The target is a DUF1801 domain-containing protein from Gordonia sp. X0973. Its binding site spans several strands, the adjoining loops, the N-terminus and part of a helix.

Target sequence: MAKTRPTGESVTDFIASIANARRRADTSTAVEMFRSVTGARPEMWGPSIIGFGRNPYTTADGAEHDWFTVGLSPRRQALTLYGISEAAHADLLDRLGPHTTGKGCLYVKNLADVDEEVLRRLVEISWRENDDAATTT

Starting sequence of the 69-residue helical minibinder: MTIEEMKRLIDEVFREGKVEANPELAKEFREIYAAASRPGLSRREKRKLVRRFRPAIYAYDALLEELAQ

In silico complex, binder last:
Amino acid sequence: MAKTRPTGESVTDFIASIANARRRADTSTAVEMFRSVTGARPEMWGPSIIGFGRNPYTTADGAEHDWFTVGLSPRRQALTLYGISEAAHADLLDRLGPHTTGKGCLYVKNLADVDEEVLRRLVEISWRENDDAATTT
Amino acid sequence: MTIEEMKRLIDEVFREGKVEANPELAKEFREIYAAASRPGLSRREKRKLVRRFRPAIYAYDALLEELAQ
Repeated sequence: MAKTRPTGESVTDFIASIANARRRADTSTAVEMFRSVTGARPEMWGPSIIGFGRNPYTTADGAEHDWFTVGLSPRRQALTLYGISEAAHADLLDRLGPHTTGKGCLYVKNLADVDEEVLRRLVEISWRENDDAATTT
Repeated sequence: MTIEEMKRLIDEVFREGKVEANPELAKEFREIYAAASRPGLSRREKRKLVRRFRPAIYAYDALLEELAQ
């Protein structure tokens, strides 16, 4: 269950370690966008996830953990954006540009191909909504 | 995310047939689904389940990435 958690490793060093230059540049751009929108410090969660914010949760044994609120990871096939791509944001997703969706995440191959202001808005809404669990029914 | 949406996503995870490659993750999804299916959940209890679900679904994305290699 605790497969990823904050490691204390340097986000800057991780980004520098990304071999593919486009993915490295896109990751750096996305980290700055997420930092700017959320006001949160980026932290490494496991080997490759850069997370923003802390949301507590408890497993069945009563143990308390933290998880990030929104995050991103430079994967082989795409830049994965976690905590984004909720059905209620379909209008924004339609205007974003090239992307695909997963369960609770968004996949973008090239940030240059998407609308930056639309992405900023998606991150902003997702950041606020992920902390507002009062609407879950 | 609603409890119904969360449960639908968990159903999809198992329907895809890949989660058993990580038995601890599969167990976590089953526990969340069972807890979410209990009647009379308070708003607080629903919130805790959704918060517990998010790390699991992101771990599933990582599992899919591993399996695609």

Structures and binding effects are all computed, and none has been tested experimentally. Each mutant is compared with the parent sequence, the best binder so far.

The first mutant is D to E at position 61, in the binder's third helix, where the aspartate hydrogen-bonds to target Y82 and Y107. On a quick pass, the prediction is binding-neutral. E61 keeps the Y107 bond and trades Y82 for target C105 and the K103 backbone, apparently an even exchange. The parent sequence stays.

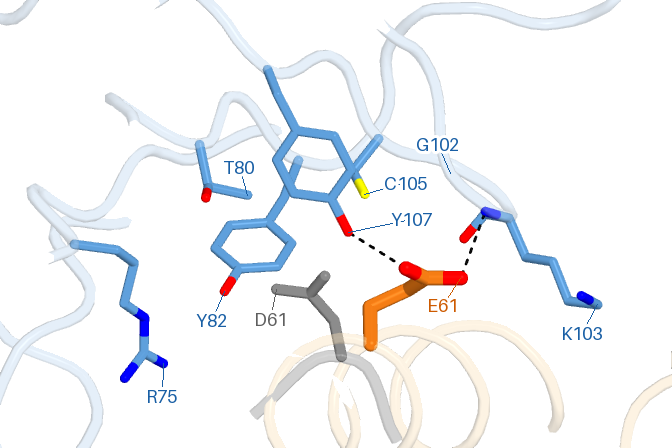
D to E at position 61 near target Y82, K103, C105 and Y107, with the old side chain gray, the new one orange and target residues blue. In every panel, a dashed line is a polar contact in that particular model; the text follows the consensus of the predictions, so the two can differ.

Next is Y to R at position 60, whose ring rests against target K103. This binder should bind less avidly than the parent sequence and is dropped. The model cannot place it reliably, so any explanation is tentative, but a positive charge may be unwelcome beside a lysine.

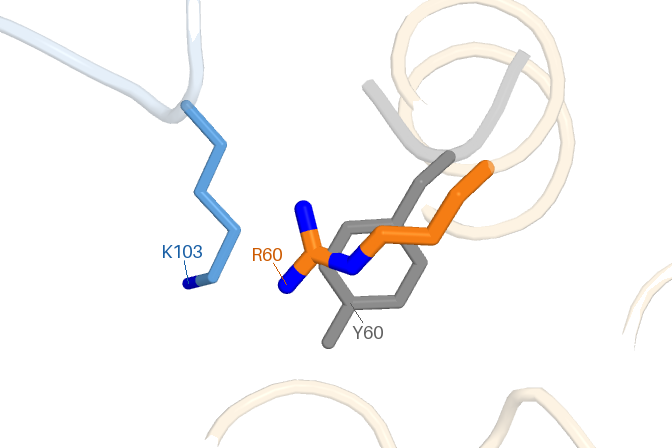
Y to R at position 60, with target K103.

A to E at position 59 replaces a third-helix alanine with no consistent target contact. Introduced into the parent sequence, it produces a predicted gain in binding. E59 hydrogen-bonds to target T4, while binder R54 switches its bonding from target N130 to the F68 and T69 backbone. A longer polar side chain probably helps by reaching across the gap. This becomes the parent sequence.

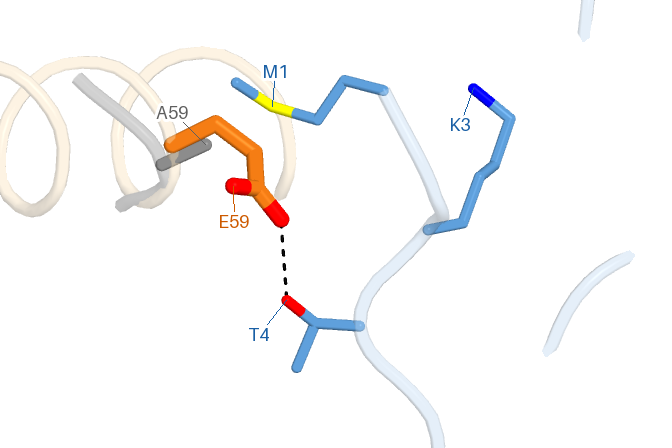
A to E at position 59, with target M1, K3 and T4.

Consider R to W at position 52, earlier in that helix, where the arginine now touches target A60. Predicted affinity is raised, and the mutation is kept. W52 lies across target Y57, T59 and A60. The gain could come from the broad ring, from removing the arginine, or both.

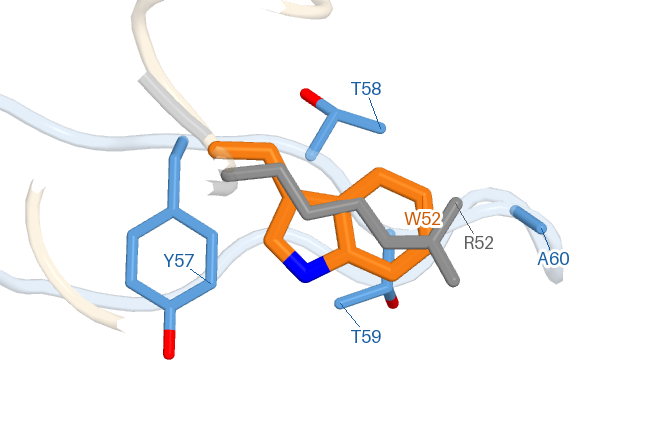
R to W at position 52, with target Y57, T59 and A60.

Y to Q at position 58 replaces a ring that contacts target W67, F68, Y82, G83 and G104 and bonds to the G83 backbone. Modelled binding strength seems far higher than for the parent sequence. Q58 still touches W67 and Y82, and hydrogen-bonds to W67 and the G104 backbone. A slimmer amide, able to both donate and accept bonds, plausibly fits these partners better. The parent sequence now carries E59, W52 and Q58.

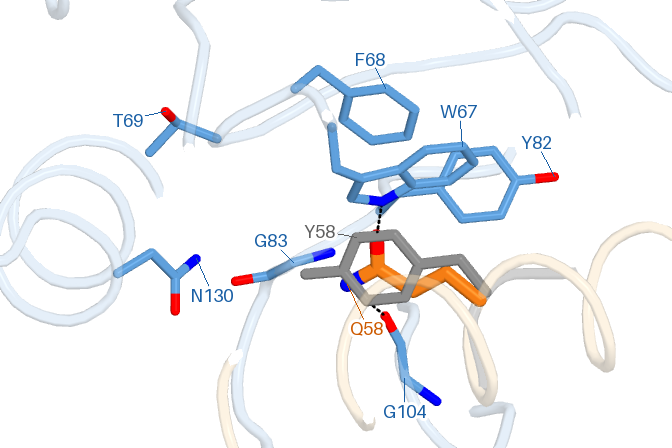
Y to Q at position 58, with target W67, Y82, G83 and G104.

W to Q at position 52 removes the ring spanning target Y57, T59 and A60. Under this mutation, interaction with the target is expected to be unaffected. Q52 retains only Y57, suggesting that the wider coverage is dispensable. W52 stays.

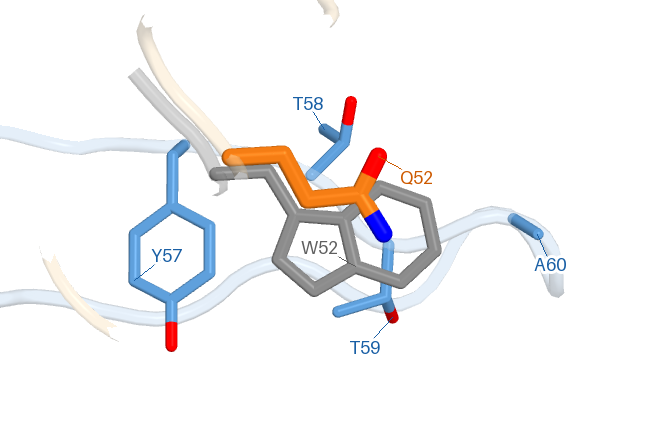
W to Q at position 52, with target Y57, T59 and A60.

W to A at position 52 leaves just a methyl facing that same patch. A quick computed pass finds it binding-neutral. A52 only grazes target Y57 and T58, so the earlier gain may owe more to losing arginine than to adding tryptophan. The parent sequence is unchanged.

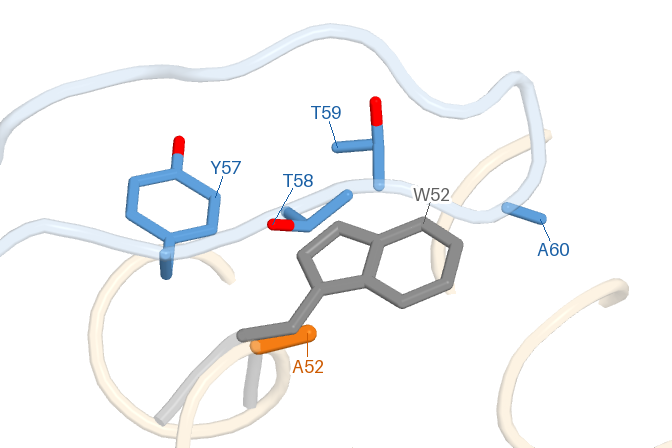
W to A at position 52, with target Y57, T58, T59 and A60.

A to S at position 68 alters the end of the third helix, which brushes target Q77. This binder should bind as avidly as the parent sequence. S68 finds no lasting partner, as might be expected at the edge of an interface, and is not retained.

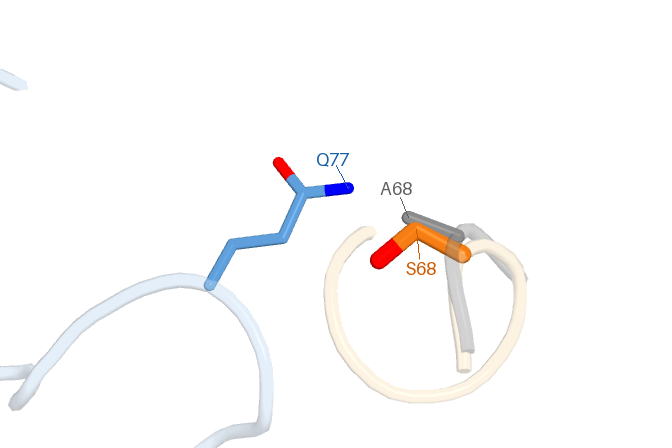
A to S at position 68, with target Q77.

R to G at position 51 deletes a side chain in faint contact with target P56 and Y57. It produces no net change in predicted binding. G51 still skims Y57, and the arginine presumably contributes little. The parent sequence stands.

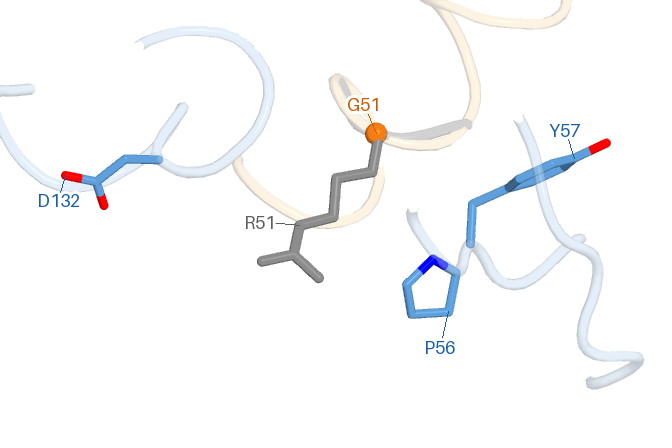
R to G at position 51, with target P56 and Y57.

Consider Q to K at position 58, where the amide bonds to target W67 and the G104 backbone. Predicted affinity is sharply lowered. K58 touches W67 and Y82 but makes neither bond, and binder R54 loses its hold on the target T69 backbone. Lysine cannot accept a hydrogen bond, and its charge is probably costly among aromatic rings. Q58 stays.

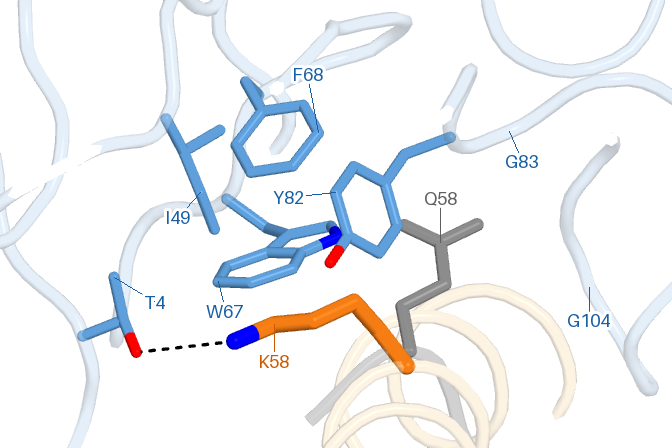
Q to K at position 58, with target W67, Y82 and G104.

W to R at position 52 restores the original residue in place of the ring against target Y57, T59 and A60. Modelled binding strength seems far lower than for the parent sequence. R52 reaches only A60, the binder shifts, and binder E28 loses its salt bridge to target K3. Since alanine is tolerated, arginine itself is the likely problem, perhaps because this stretch of the binder is already strongly positive. The mutant is dropped.

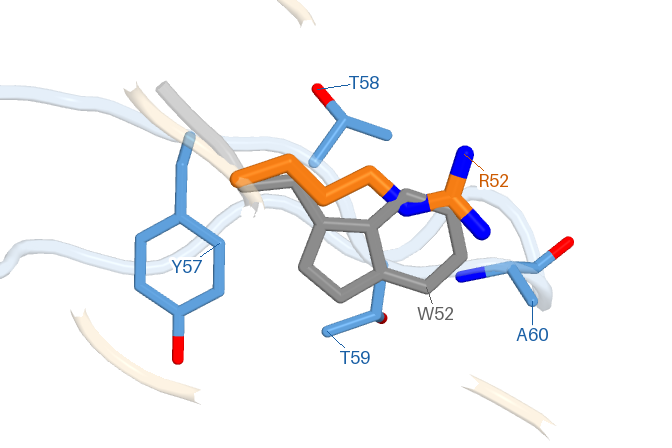
W to R at position 52, with target Y57, T59 and A60.

Q to F at position 58 puts a ring where the amide bonds to target W67 and G104. Interaction with the target is predicted to be disfavoured. F58 contacts target I49, W67, F68 and Y82 without hydrogen bonding, and binder E59 loses its bond to the target T4 backbone. Hydrophobic contact apparently cannot replace the amide's bonds, and Q58 remains.

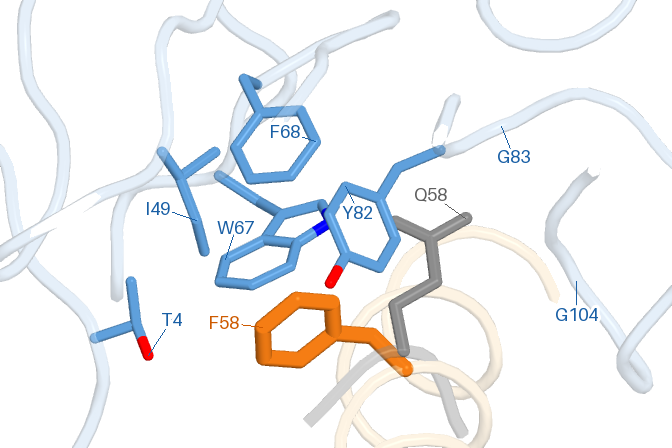
Q to F at position 58, with target I49, W67, F68 and Y82.

E to Q at position 59 neutralizes a side chain that now bonds to target T4 and its backbone and leans on W67. On a quick pass, the model rates it binding-neutral. Q59 keeps only the W67 contact, so reach may matter more than charge or the T4 bonds. E59 stays.

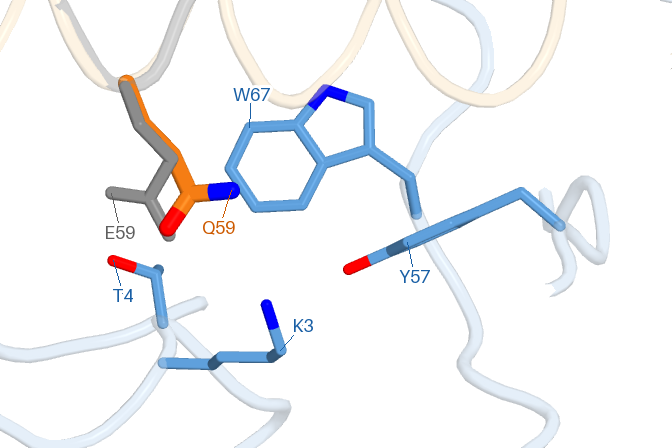
E to Q at position 59, with target T4 and W67.

W to L at position 52 sets a branched side chain where the ring meets target Y57, T59 and A60. This binder should bind less avidly than the parent sequence and is dropped. L52 keeps Y57 and T59, while both it and binder E31 lose A60. These contacts do not explain why leucine fares worse than alanine.

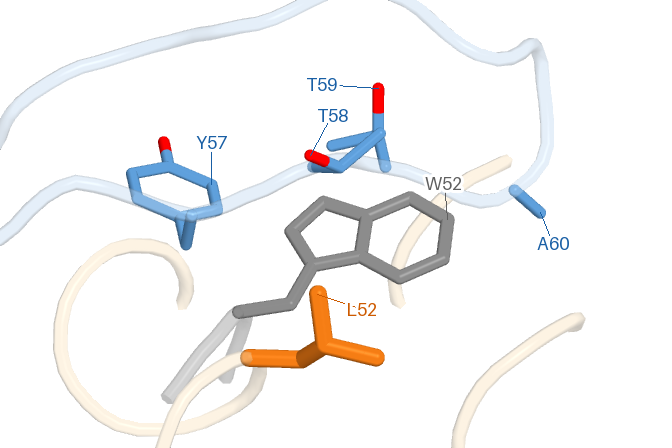
W to L at position 52, with target Y57, T59 and A60.

P to E at position 55 replaces a third-helix proline nestled against target Y57 and W67. It produces a large predicted loss in binding. E55 touches both rings and gains a salt bridge to target K3, but binder Q58 loses contact with target G104, and binder Y60 with target K103. The larger side chain may unseat its neighbours. P55 stays.

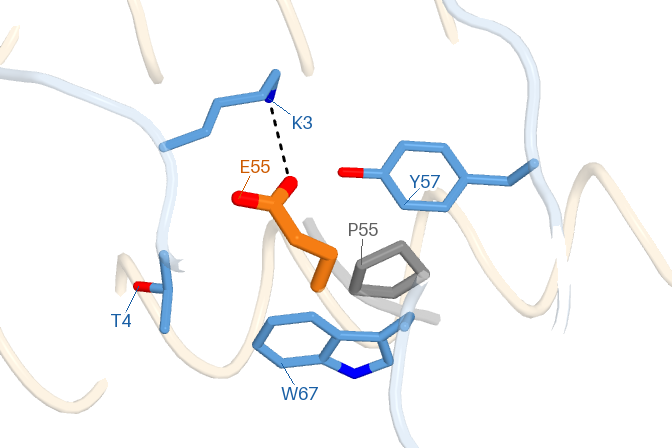
P to E at position 55, with target K3, Y57 and W67.

Consider P to L at position 55, a nonpolar replacement against the same target rings. Predicted affinity is greatly lowered. L55 adds contact with target N55, but the binder moves, parting its W52 from target A60 and its R54 from target T69. Both replacements fare badly, which points to proline's compact shape or backbone constraint. The parent sequence is kept.

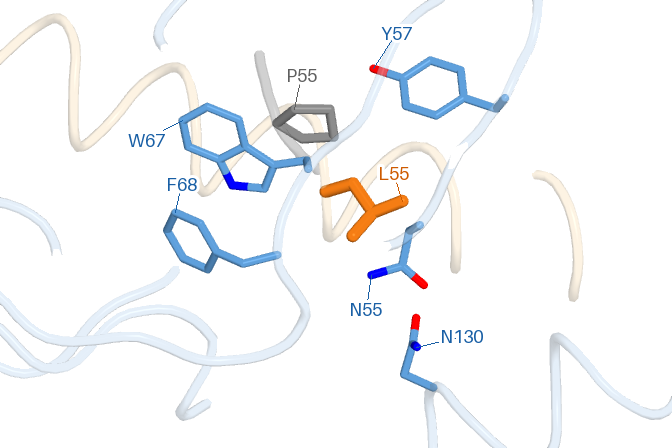
P to L at position 55, with target N55, Y57 and W67.

E to W at position 65 replaces a third-helix glutamate that salt-bridges to target R75 and hydrogen-bonds to T80, Y82 and Y107. Modelled binding strength seems level with the parent sequence. W65 lies against target R75, Q77 and Y107, while binder D61 picks up a bond to target Y82, perhaps offsetting the lost polar contacts. E65 stays.

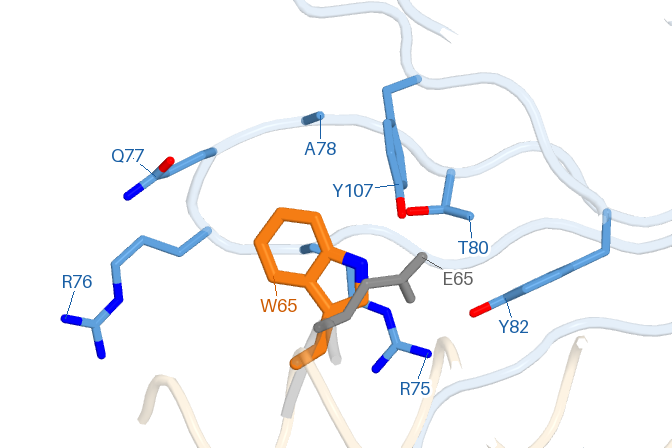
E to W at position 65, with target R75, Q77, Y82 and Y107.

The best design combines R to W at position 52, Y to Q at position 58 and A to E at position 59. It is predicted to bind far better than the start, with a confidently modelled interface.

Final sequence: MTIEEMKRLIDEVFREGKVEANPELAKEFREIYAAASRPGLSRREKRKLVRWFRPAIQEYDALLEELAQ

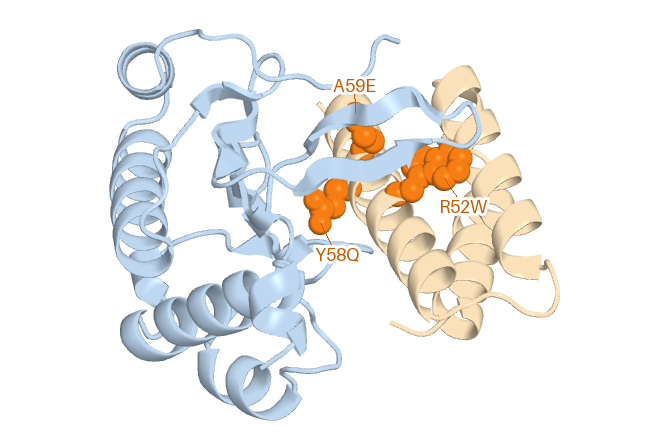
The final complex, with the target pale blue, the binder pale orange and side chains that differ from the start as orange spheres.

The predictions favor a binder whose third helix presents proline at position 55 to target Y57 and W67, and glutamine at position 58 to bond with target W67 and G104. Glutamate or leucine at 55 and lysine or either aromatic tried at 58 are best avoided. Target K103 is surrounded by binder E12, V13, E16, I57 and Y60, and the models prefer that tyrosine to arginine.

Elsewhere the predictions allow more freedom. Binder position 59 favors a longer polar side chain, glutamate or glutamine, near target T4 and W67. Position 52 accepts tryptophan, glutamine or alanine, but disfavors leucine and especially arginine. Either acid serves at 61, glutamate or tryptophan suits 65 beside target R75, and the changes tried at 51 and 68 matter little. Added contacts alone do not ensure better predicted binding, and every positive charge introduced, at 52, 58 or 60, weakens it.